Designing a minibinder against a GIY-YIG domain protein

A phenylalanine on one of the target's helices marked the edge of this binding site, beside a strand whose backbone was open to hydrogen bonds. The target was a GIY-YIG domain-containing protein from the Patescibacteria group, and the sequence used may be just one domain of it. The binder was a 94-residue miniprotein. All structures and binding effects described here were predicted by computer, and none was measured in a laboratory.

Target sequence: MHPCLYVLKSLKNGRFYIGSTSDLERRLKEHFGNKSKYTRETGPYKIVFSQIYETLHEARRAEKWLKSLKDRSFIVRIIQSGRLEKKF

Starting binder: MESLLEKLLRIILRVQGLDDDEMIKELVRILDSKDPEKLLEFMKRVPKEQIEFIYSAVYNAVMSSGDKAAIEALKKFLEIAKKAGYGKYFEDFQ

This is the structural model for those sequences.
Amino acid sequence: MHPCLYVLKSLKNGRFYIGSTSDLERRLKEHFGNKSKYTRETGPYKIVFSQIYETLHEARRAEKWLKSLKDRSFIVRIIQSGRLEKKF
Amino acid sequence: MESLLEKLLRIILRVQGLDDDEMIKELVRILDSKDPEKLLEFMKRVPKEQIEFIYSAVYNAVMSSGDKAAIEALKKFLEIAKKAGYGKYFEDFQ
Repeated sequence: MHPCLYVLKSLKNGRFYIGSTSDLERRLKEHFGNKSKYTRETGPYKIVFSQIYETLHEARRAEKWLKSLKDRSFIVRIIQSGRLEKKF
Repeated sequence: MESLLEKLLRIILRVQGLDDDEMIKELVRILDSKDPEKLLEFMKRVPKEQIEFIYSAVYNAVMSSGDKAAIEALKKFLEIAKKAGYGKYFEDFQ
């Protein structure tokens, strides 16, 4: 179990989904298994970013902060670099 | 015994319906070799519709591993893949 921040990209419309979880496999199974109405209608998805944190609290703060930016170009930059350098 | 790279690779591929043990073992060997040409030859054998999903798993596993040599090999892979006409499958990671 590794707390992490993750970003998915819709192959249908190109939108990013930002999330955090203490169990990446379970969460991705939920997204890719079409268990939510949103992911059924906007899928398929691919994972384009993931980053492990020491605690779920840190991962949750990272998720909230990244969502608050509403900045697609910043998301593209961390995908390309593979890291979000800000501490939480 | 399974590395963080192999664990992440299996997790991501399994949830996308691409969890083939022999494929994953070969892919891990290629990634451990740090040989971008071997990775390109592997991707050329993958069904076209699967390439970007497999690469997405590879990219995330390598970047999460923190292995600087593996990261560097992956950057070299992107360069040769683009020259070979495979760039469209990897646009999100360039």

In the starting model, the binder's helix 1 lay against the target helix bearing Glu25, Leu28, Lys29 and that phenylalanine, Phe32. Binder helix 4 followed the target strand from Lys46 to Ser50, and the binder's tail reached target Lys9, Val48 and Ile79. A script chose the edits and applied them to the best design so far, called the incumbent.

1. According to the prediction, the Gln16Asp variant bound the target worse than the starting design, which stayed the incumbent. Gln16, at the end of binder helix 1, had rested against target Phe32. Aspartate is shorter and charged, and plausibly made a poorer neighbour for an aromatic ring, but the variant could not be placed reliably enough to check.

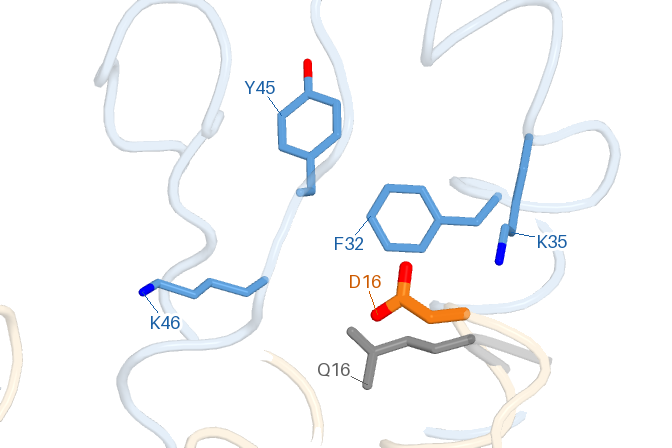
Gln16Asp, with the old side chain in gray, the new one in orange, and target Phe32, Lys35, Tyr45 and Lys46 in blue. These views use one predicted model apiece and draw its polar contacts as dashes; a bond that most other predictions lack is treated as absent in the text.

2. As long as Gln16Ile + Asn60His was included, the binder was predicted to fall far short of the incumbent. Asn60 in binder helix 4 had hydrogen-bonded to the backbone of target Ile47, Phe49 and Ser50, a pattern that a histidine ring might struggle to match. No trustworthy model of the complex emerged, however, and the loss could not be divided between the edits.

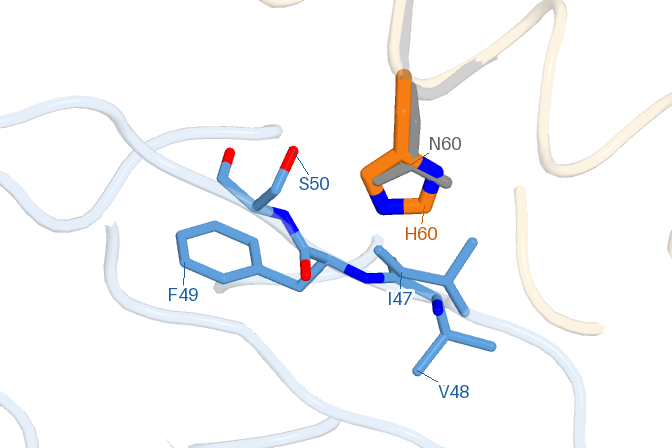
Asn60His beside target Ile47, Val48, Phe49 and Ser50.

3. Given Lys7Glu + Gly17Lys, the binder was expected to bind far better, and this variant became the incumbent. In helix 1, Lys7 had no lasting partner, whereas Glu7 hydrogen-bonded to target His2. Binder Leu4 also settled against His2, and Arg14 and Val15 against target Glu25. Loop position 17 made no persistent contact before or after. Glu7 offered the more visible explanation, although the pair shared the credit.

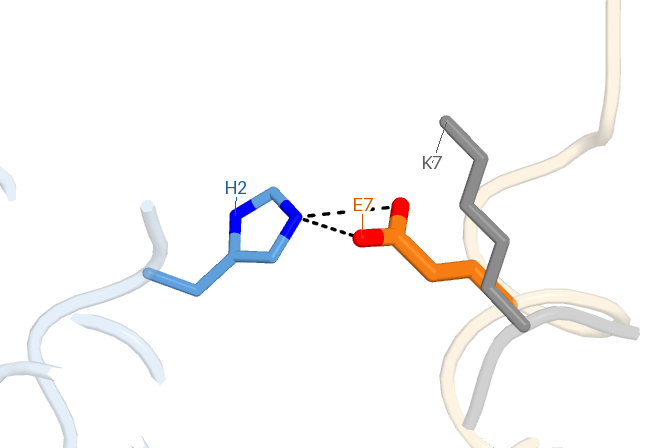
Lys7Glu next to target His2.

4. The prediction had the Ser56Leu variant binding far worse than the incumbent. Ser56 in helix 4 had hydrogen-bonded to the backbone of target Ile47. Leucine, which lacks a hydroxyl, leaned on target Lys46 instead. Binder Ile12 lost target Ile47, Gln16 lost target Phe32, and Asn60 lost its bond to the backbone of target Phe49, suggesting that the extra bulk kept the binder from seating closely.

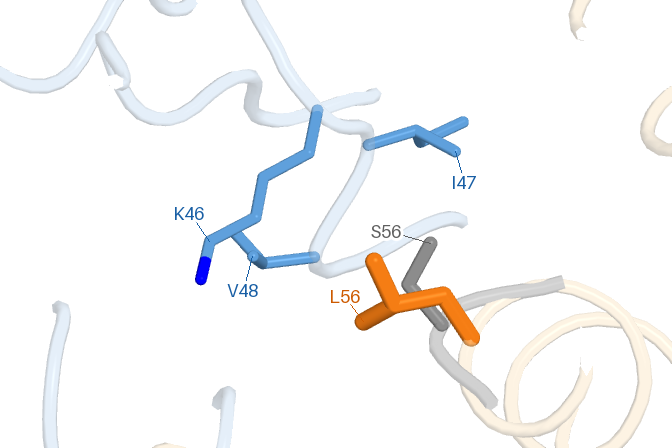
Ser56Leu alongside target Lys46, Ile47 and Val48.

5. With Glu52Trp included, the binder was computed to underperform the incumbent by a wide margin. Glu52 in helix 4 had only grazed target Leu11 and Lys46 in the incumbent, while tryptophan lay against Lys46. These contacts did not explain so large a drop, though removing a negative charge near a lysine may have contributed.

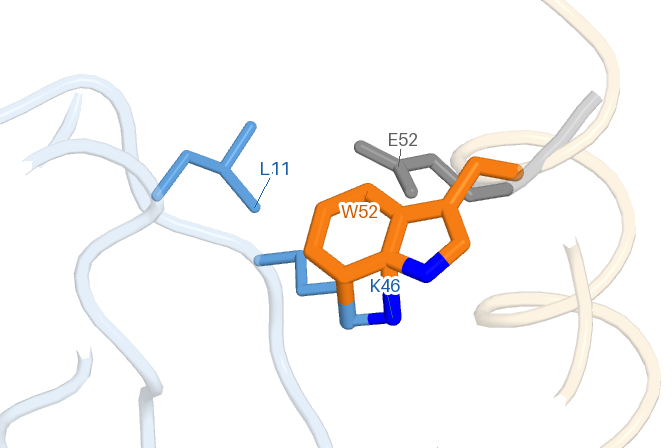
Glu52Trp with target Leu11 and Lys46.

6. Once given Phe93Val, the binder was expected to bind worse than the incumbent. Phe93 in the binder's tail had covered the hydrophobic side chains of target Val48 and Ile79. Valine, hydrophobic too but apparently too short, merely brushed target Ile79 and Gln80. Binder Asn60 also lost a hydrogen bond to target Ser50.

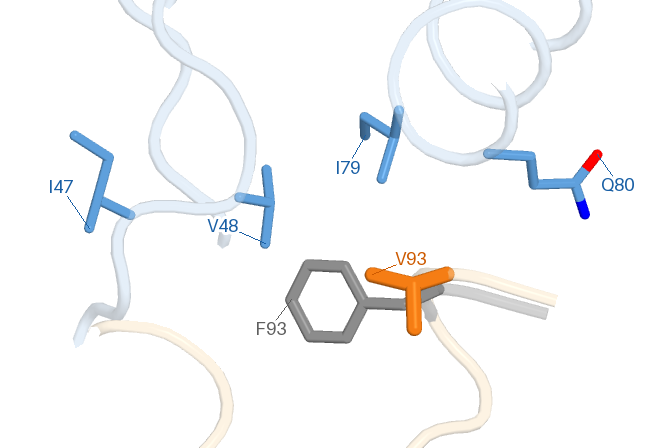
Phe93Val near target Ile47, Val48, Ile79 and Gln80.

7. According to the model, the Phe93Thr variant bound less well than the incumbent. Threonine has roughly valine's shape and behaved similarly: it skimmed target Ile79 and Gln80, gave up Val48, and cost binder Asn60 the same bond to target Ser50. The resemblance pointed to the missing ring as the common cause, more than to threonine's polarity.

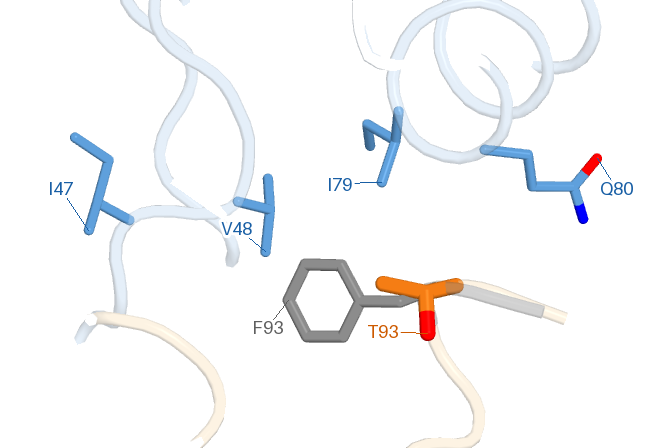
Phe93Thr near target Ile47, Val48, Ile79 and Gln80.

8. As long as it carried Asp92Pro, the binder was predicted to trail the incumbent. Asp92, also in the tail, had formed salt bridges with target Lys9 and Lys46. Proline made only glancing contact with target Lys46, Val48 and Ile79. Losing the charge pairing was the likeliest cause, and proline's constrained backbone may also have reshaped the tail.

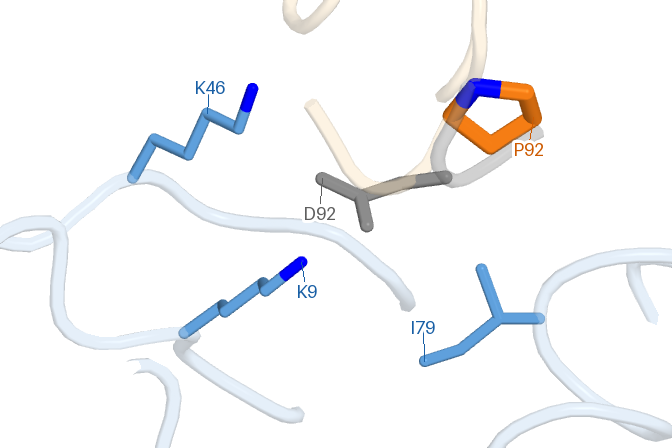
Asp92Pro among target Lys9, Lys46 and Ile79.

9. Given Glu7Val, the binder was expected to bind far worse than the incumbent. Valine's side chain could not replace the hydrogen bond from helix 1 to target His2, and binder Leu4 came away from that histidine as well. Since Lys17 was still present, the result supported the idea that Glu7 mattered in its own right.

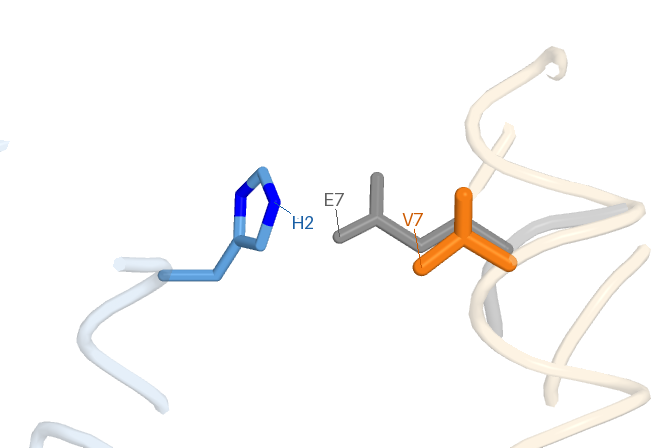
Glu7Val next to target His2.

10. By the prediction, the Leu8Glu variant bound much more weakly than the incumbent. Leu8 in helix 1 had made only light contact with target Ile52, and the variant had no dependable placement, so the contacts explained little. One possibility was that a charge in hydrophobic surroundings disturbed either the interface or the binder's own fold.

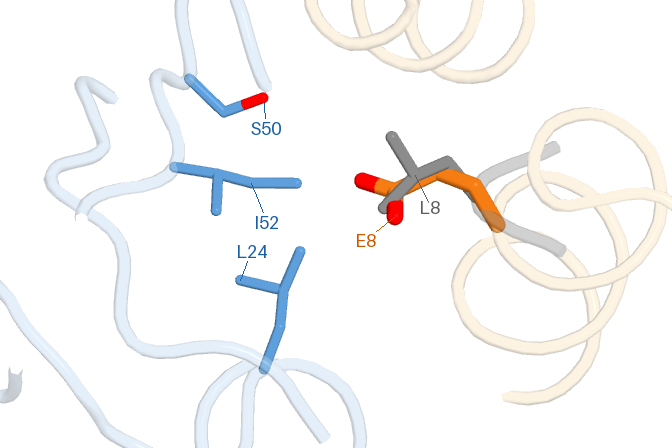
Leu8Glu with target Leu24, Ser50 and Ile52.

11. With Met63Ile in place, the binder was predicted to underperform the incumbent. Both side chains reached from helix 4 to target Gly82, so the contacts left the difference unexplained. A flexible methionine may have fitted against that loop more easily than isoleucine, which branches close to the backbone.

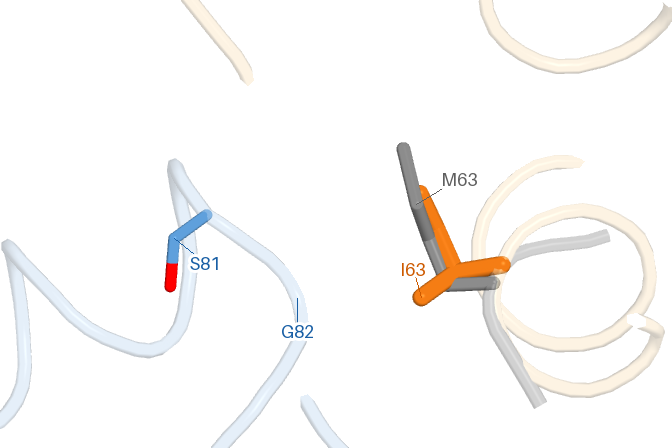
Met63Ile beside target Ser81 and Gly82.

12. When given Gln16Arg, the binder was expected to bind far worse than the incumbent. Arginine traded the contact with target Phe32 for a hydrogen bond to the backbone of target Tyr45. Binder Ile11 gained target Leu24, but Val15 lost target Glu25 and Phe53 lost target Leu11. With both aspartate and arginine faring poorly, neutral glutamine seemed better suited to the spot beside Phe32.

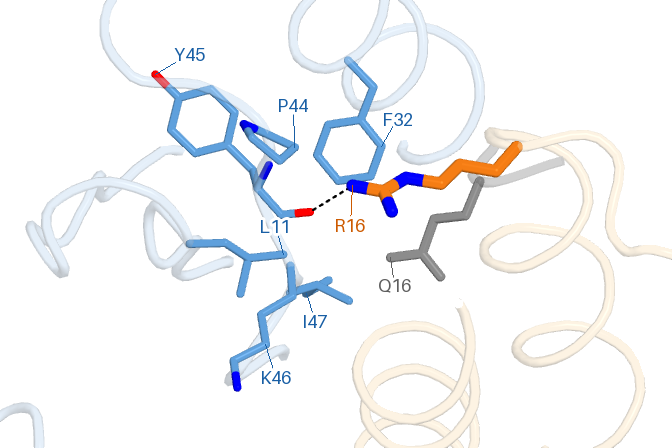
Gln16Arg among target Leu11, Phe32, Pro44, Tyr45, Lys46 and Ile47.

13. According to the prediction, the Asn60Phe variant bound far worse than the incumbent. The ring lay against target Leu24 and Ser50 but supplied none of asparagine's hydrogen bonds to the strand. Binder Ile12 and Ser64 picked up target Leu24 and Ile52 respectively, while Leu4 left target His2 and Ile52, and Gln16 left target Phe32. Hydrophobic contact apparently could not pay for leaving polar backbone groups without their partner.

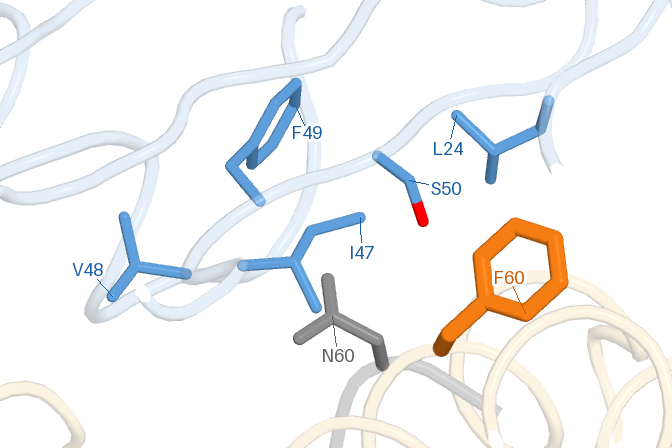
Asn60Phe with target Leu24, Ile47, Val48, Phe49 and Ser50.

14. As long as Ile12Phe was included, the binder was predicted to outbind the incumbent, and the edit was kept. Isoleucine in helix 1 had reached only target Ile47, whereas phenylalanine spanned Leu24, Leu28 and Ile47, probably filling the hydrophobic space between the target's helix and strand. Binder Leu8 also closed on target Ile52. The gain came even though binder Arg14 lost its packing against target Glu25 and sat near the similarly charged Lys29.

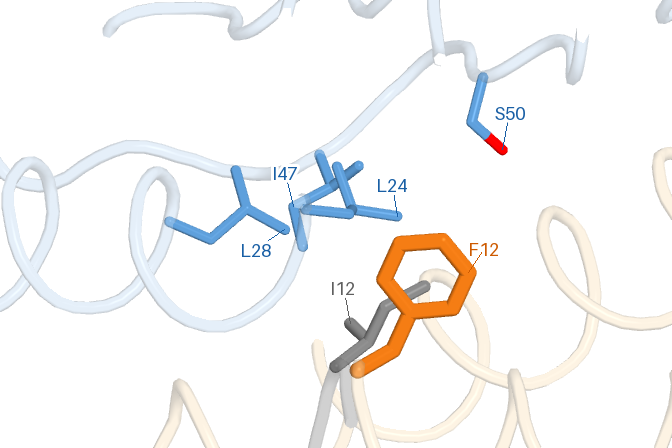
Ile12Phe among target Leu24, Leu28, Ile47 and Ser50.

15. Given Tyr59Arg, the binder was expected to bind better, and this variant became the incumbent. From helix 4, arginine hydrogen-bonded to the backbone of target Ile79 and Gln80, just as tyrosine had. The unchanged partners did not explain the gain, although arginine's flexible chain and donor-rich tip generally suit the exposed carbonyls at the end of a helix.

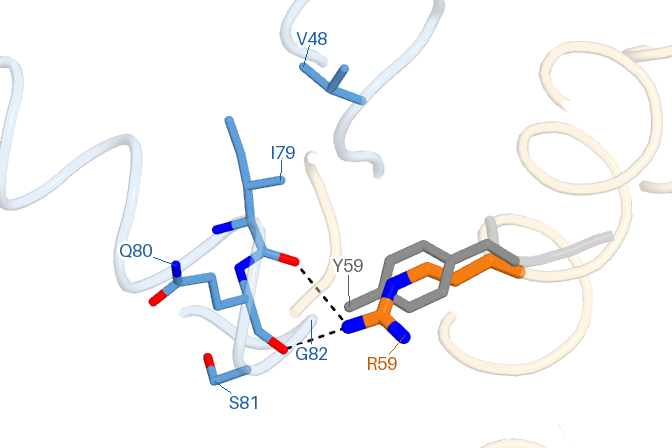
Tyr59Arg near target Val48, Ile79, Gln80, Ser81 and Gly82.

16. The model had the Phe12Leu variant binding worse than the incumbent. Leucine kept target Ile47 but let go of Leu24 and Leu28, much like the original isoleucine. Binder Asn60 also stopped resting on target Ser50, and Ser64 lost its bond to that residue's backbone. Being hydrophobic seemed insufficient here without the ring's reach.

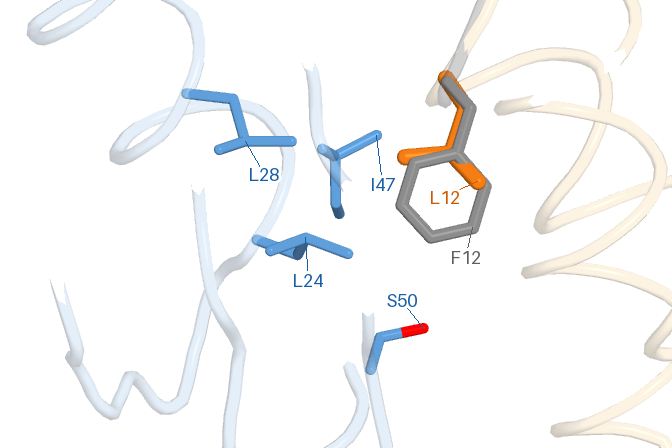
Phe12Leu among target Leu24, Leu28, Ile47 and Ser50.

17. With Ser64Thr included, the binder was predicted to track the incumbent closely, and the edit was not kept. At this helix 4 position, threonine preserved serine's hydrogen bonds to target Ser50 and its contact with Ile52. It added packing against Ser50, but binder Asn60 lost its bonds to that residue and Leu8 lost target Ile52. The changes may have cancelled out.

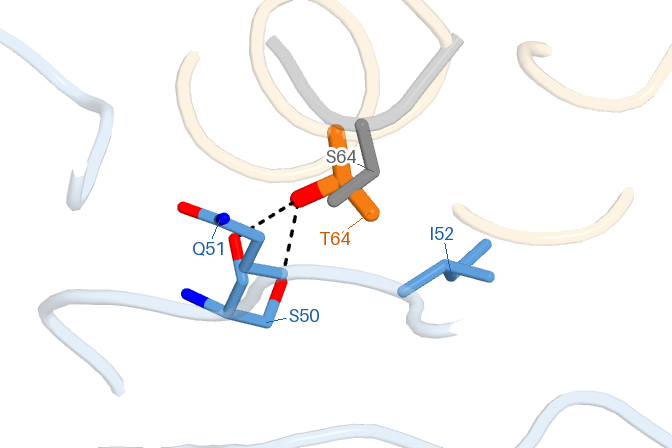
Ser64Thr alongside target Ser50, Gln51 and Ile52.

18. Once given Phe93Gln, the binder was expected to bind far worse than the incumbent. Glutamine abandoned target Val48 and Ile79 and scarcely reached Lys46. Binder Arg14 regained packing against target Glu25, but Val15, Gln16 and Glu52 lost their contacts with target Glu25, Phe32 and Lys46 respectively. Like valine and threonine, this longer polar residue suggested that the tail needed a large hydrophobic anchor.

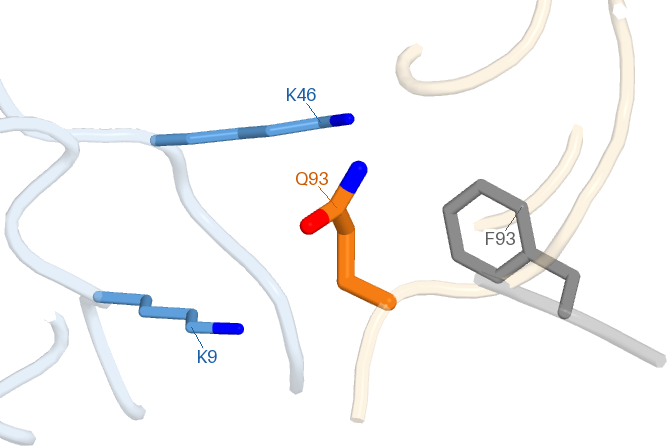
Phe93Gln with target Lys9 and Lys46, the old binder laid onto the new pose.

19. According to the prediction, the Ser64Asn variant bound better than the incumbent, which it replaced. Asparagine kept serine's contacts and added hydrogen bonds to target Arg83 and the backbone of Ile52, probably because its amide reached farther than a hydroxyl. Binder Phe12 gained target Ser50, the Met63 backbone bonded to target Arg83, and Asp92 met target Val48. In exchange, binder Leu4 left target His2 and Ile52, and Asn60 no longer lay against target Phe49.

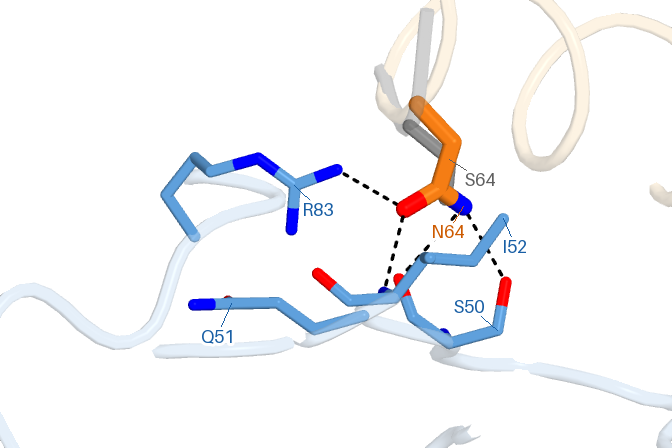
Ser64Asn alongside target Ser50, Gln51, Ile52 and Arg83.

That last variant was the best design overall. It carried Lys7Glu + Ile12Phe + Gly17Lys + Tyr59Arg + Ser64Asn, had a confidently modelled interface, and was predicted to bind far better than the start.

Final binder: MESLLEELLRIFLRVQKLDDDEMIKELVRILDSKDPEKLLEFMKRVPKEQIEFIYSAVRNAVMNSGDKAAIEALKKFLEIAKKAGYGKYFEDFQ

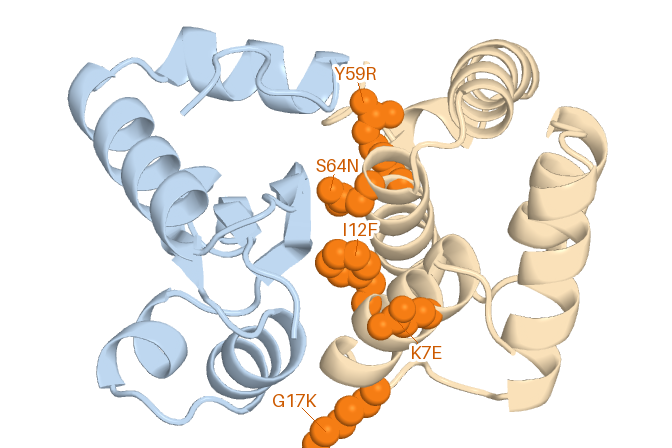
The final complex, with the target in pale blue, the binder in pale orange, and the side chains that differ from the start as orange spheres.

Along the target strand from Ile47 to Ile52, the predictions favored compact polar side chains that could hydrogen-bond to backbone: binder Ser56, Asn60 and Asn64. On either side they favored aromatic anchors, with Phe12 against target Leu24, Leu28 and Ile47, and Phe93 against target Val48 and Ile79. Around the rim they preferred Glu7 for target His2, Asp92 for target Lys9 and Lys46, Arg59 for the backbone of target Ile79 and Gln80, and neutral Gln16 beside target Phe32. Binder Val15 also lay against the target helix, though it was never varied.

The predictions argued against bulky residues at binder positions 56 and 60, smaller or polar replacements for Phe93, a shorter side chain at 12, and a charge at 8 or 16. They also disfavored the tested replacements of the acids at 7, 52 and 92, and isoleucine in place of Met63. A new contact was no guarantee of better predicted binding, and the edits carried forward were those that kept their own position's existing partners, or had none to lose.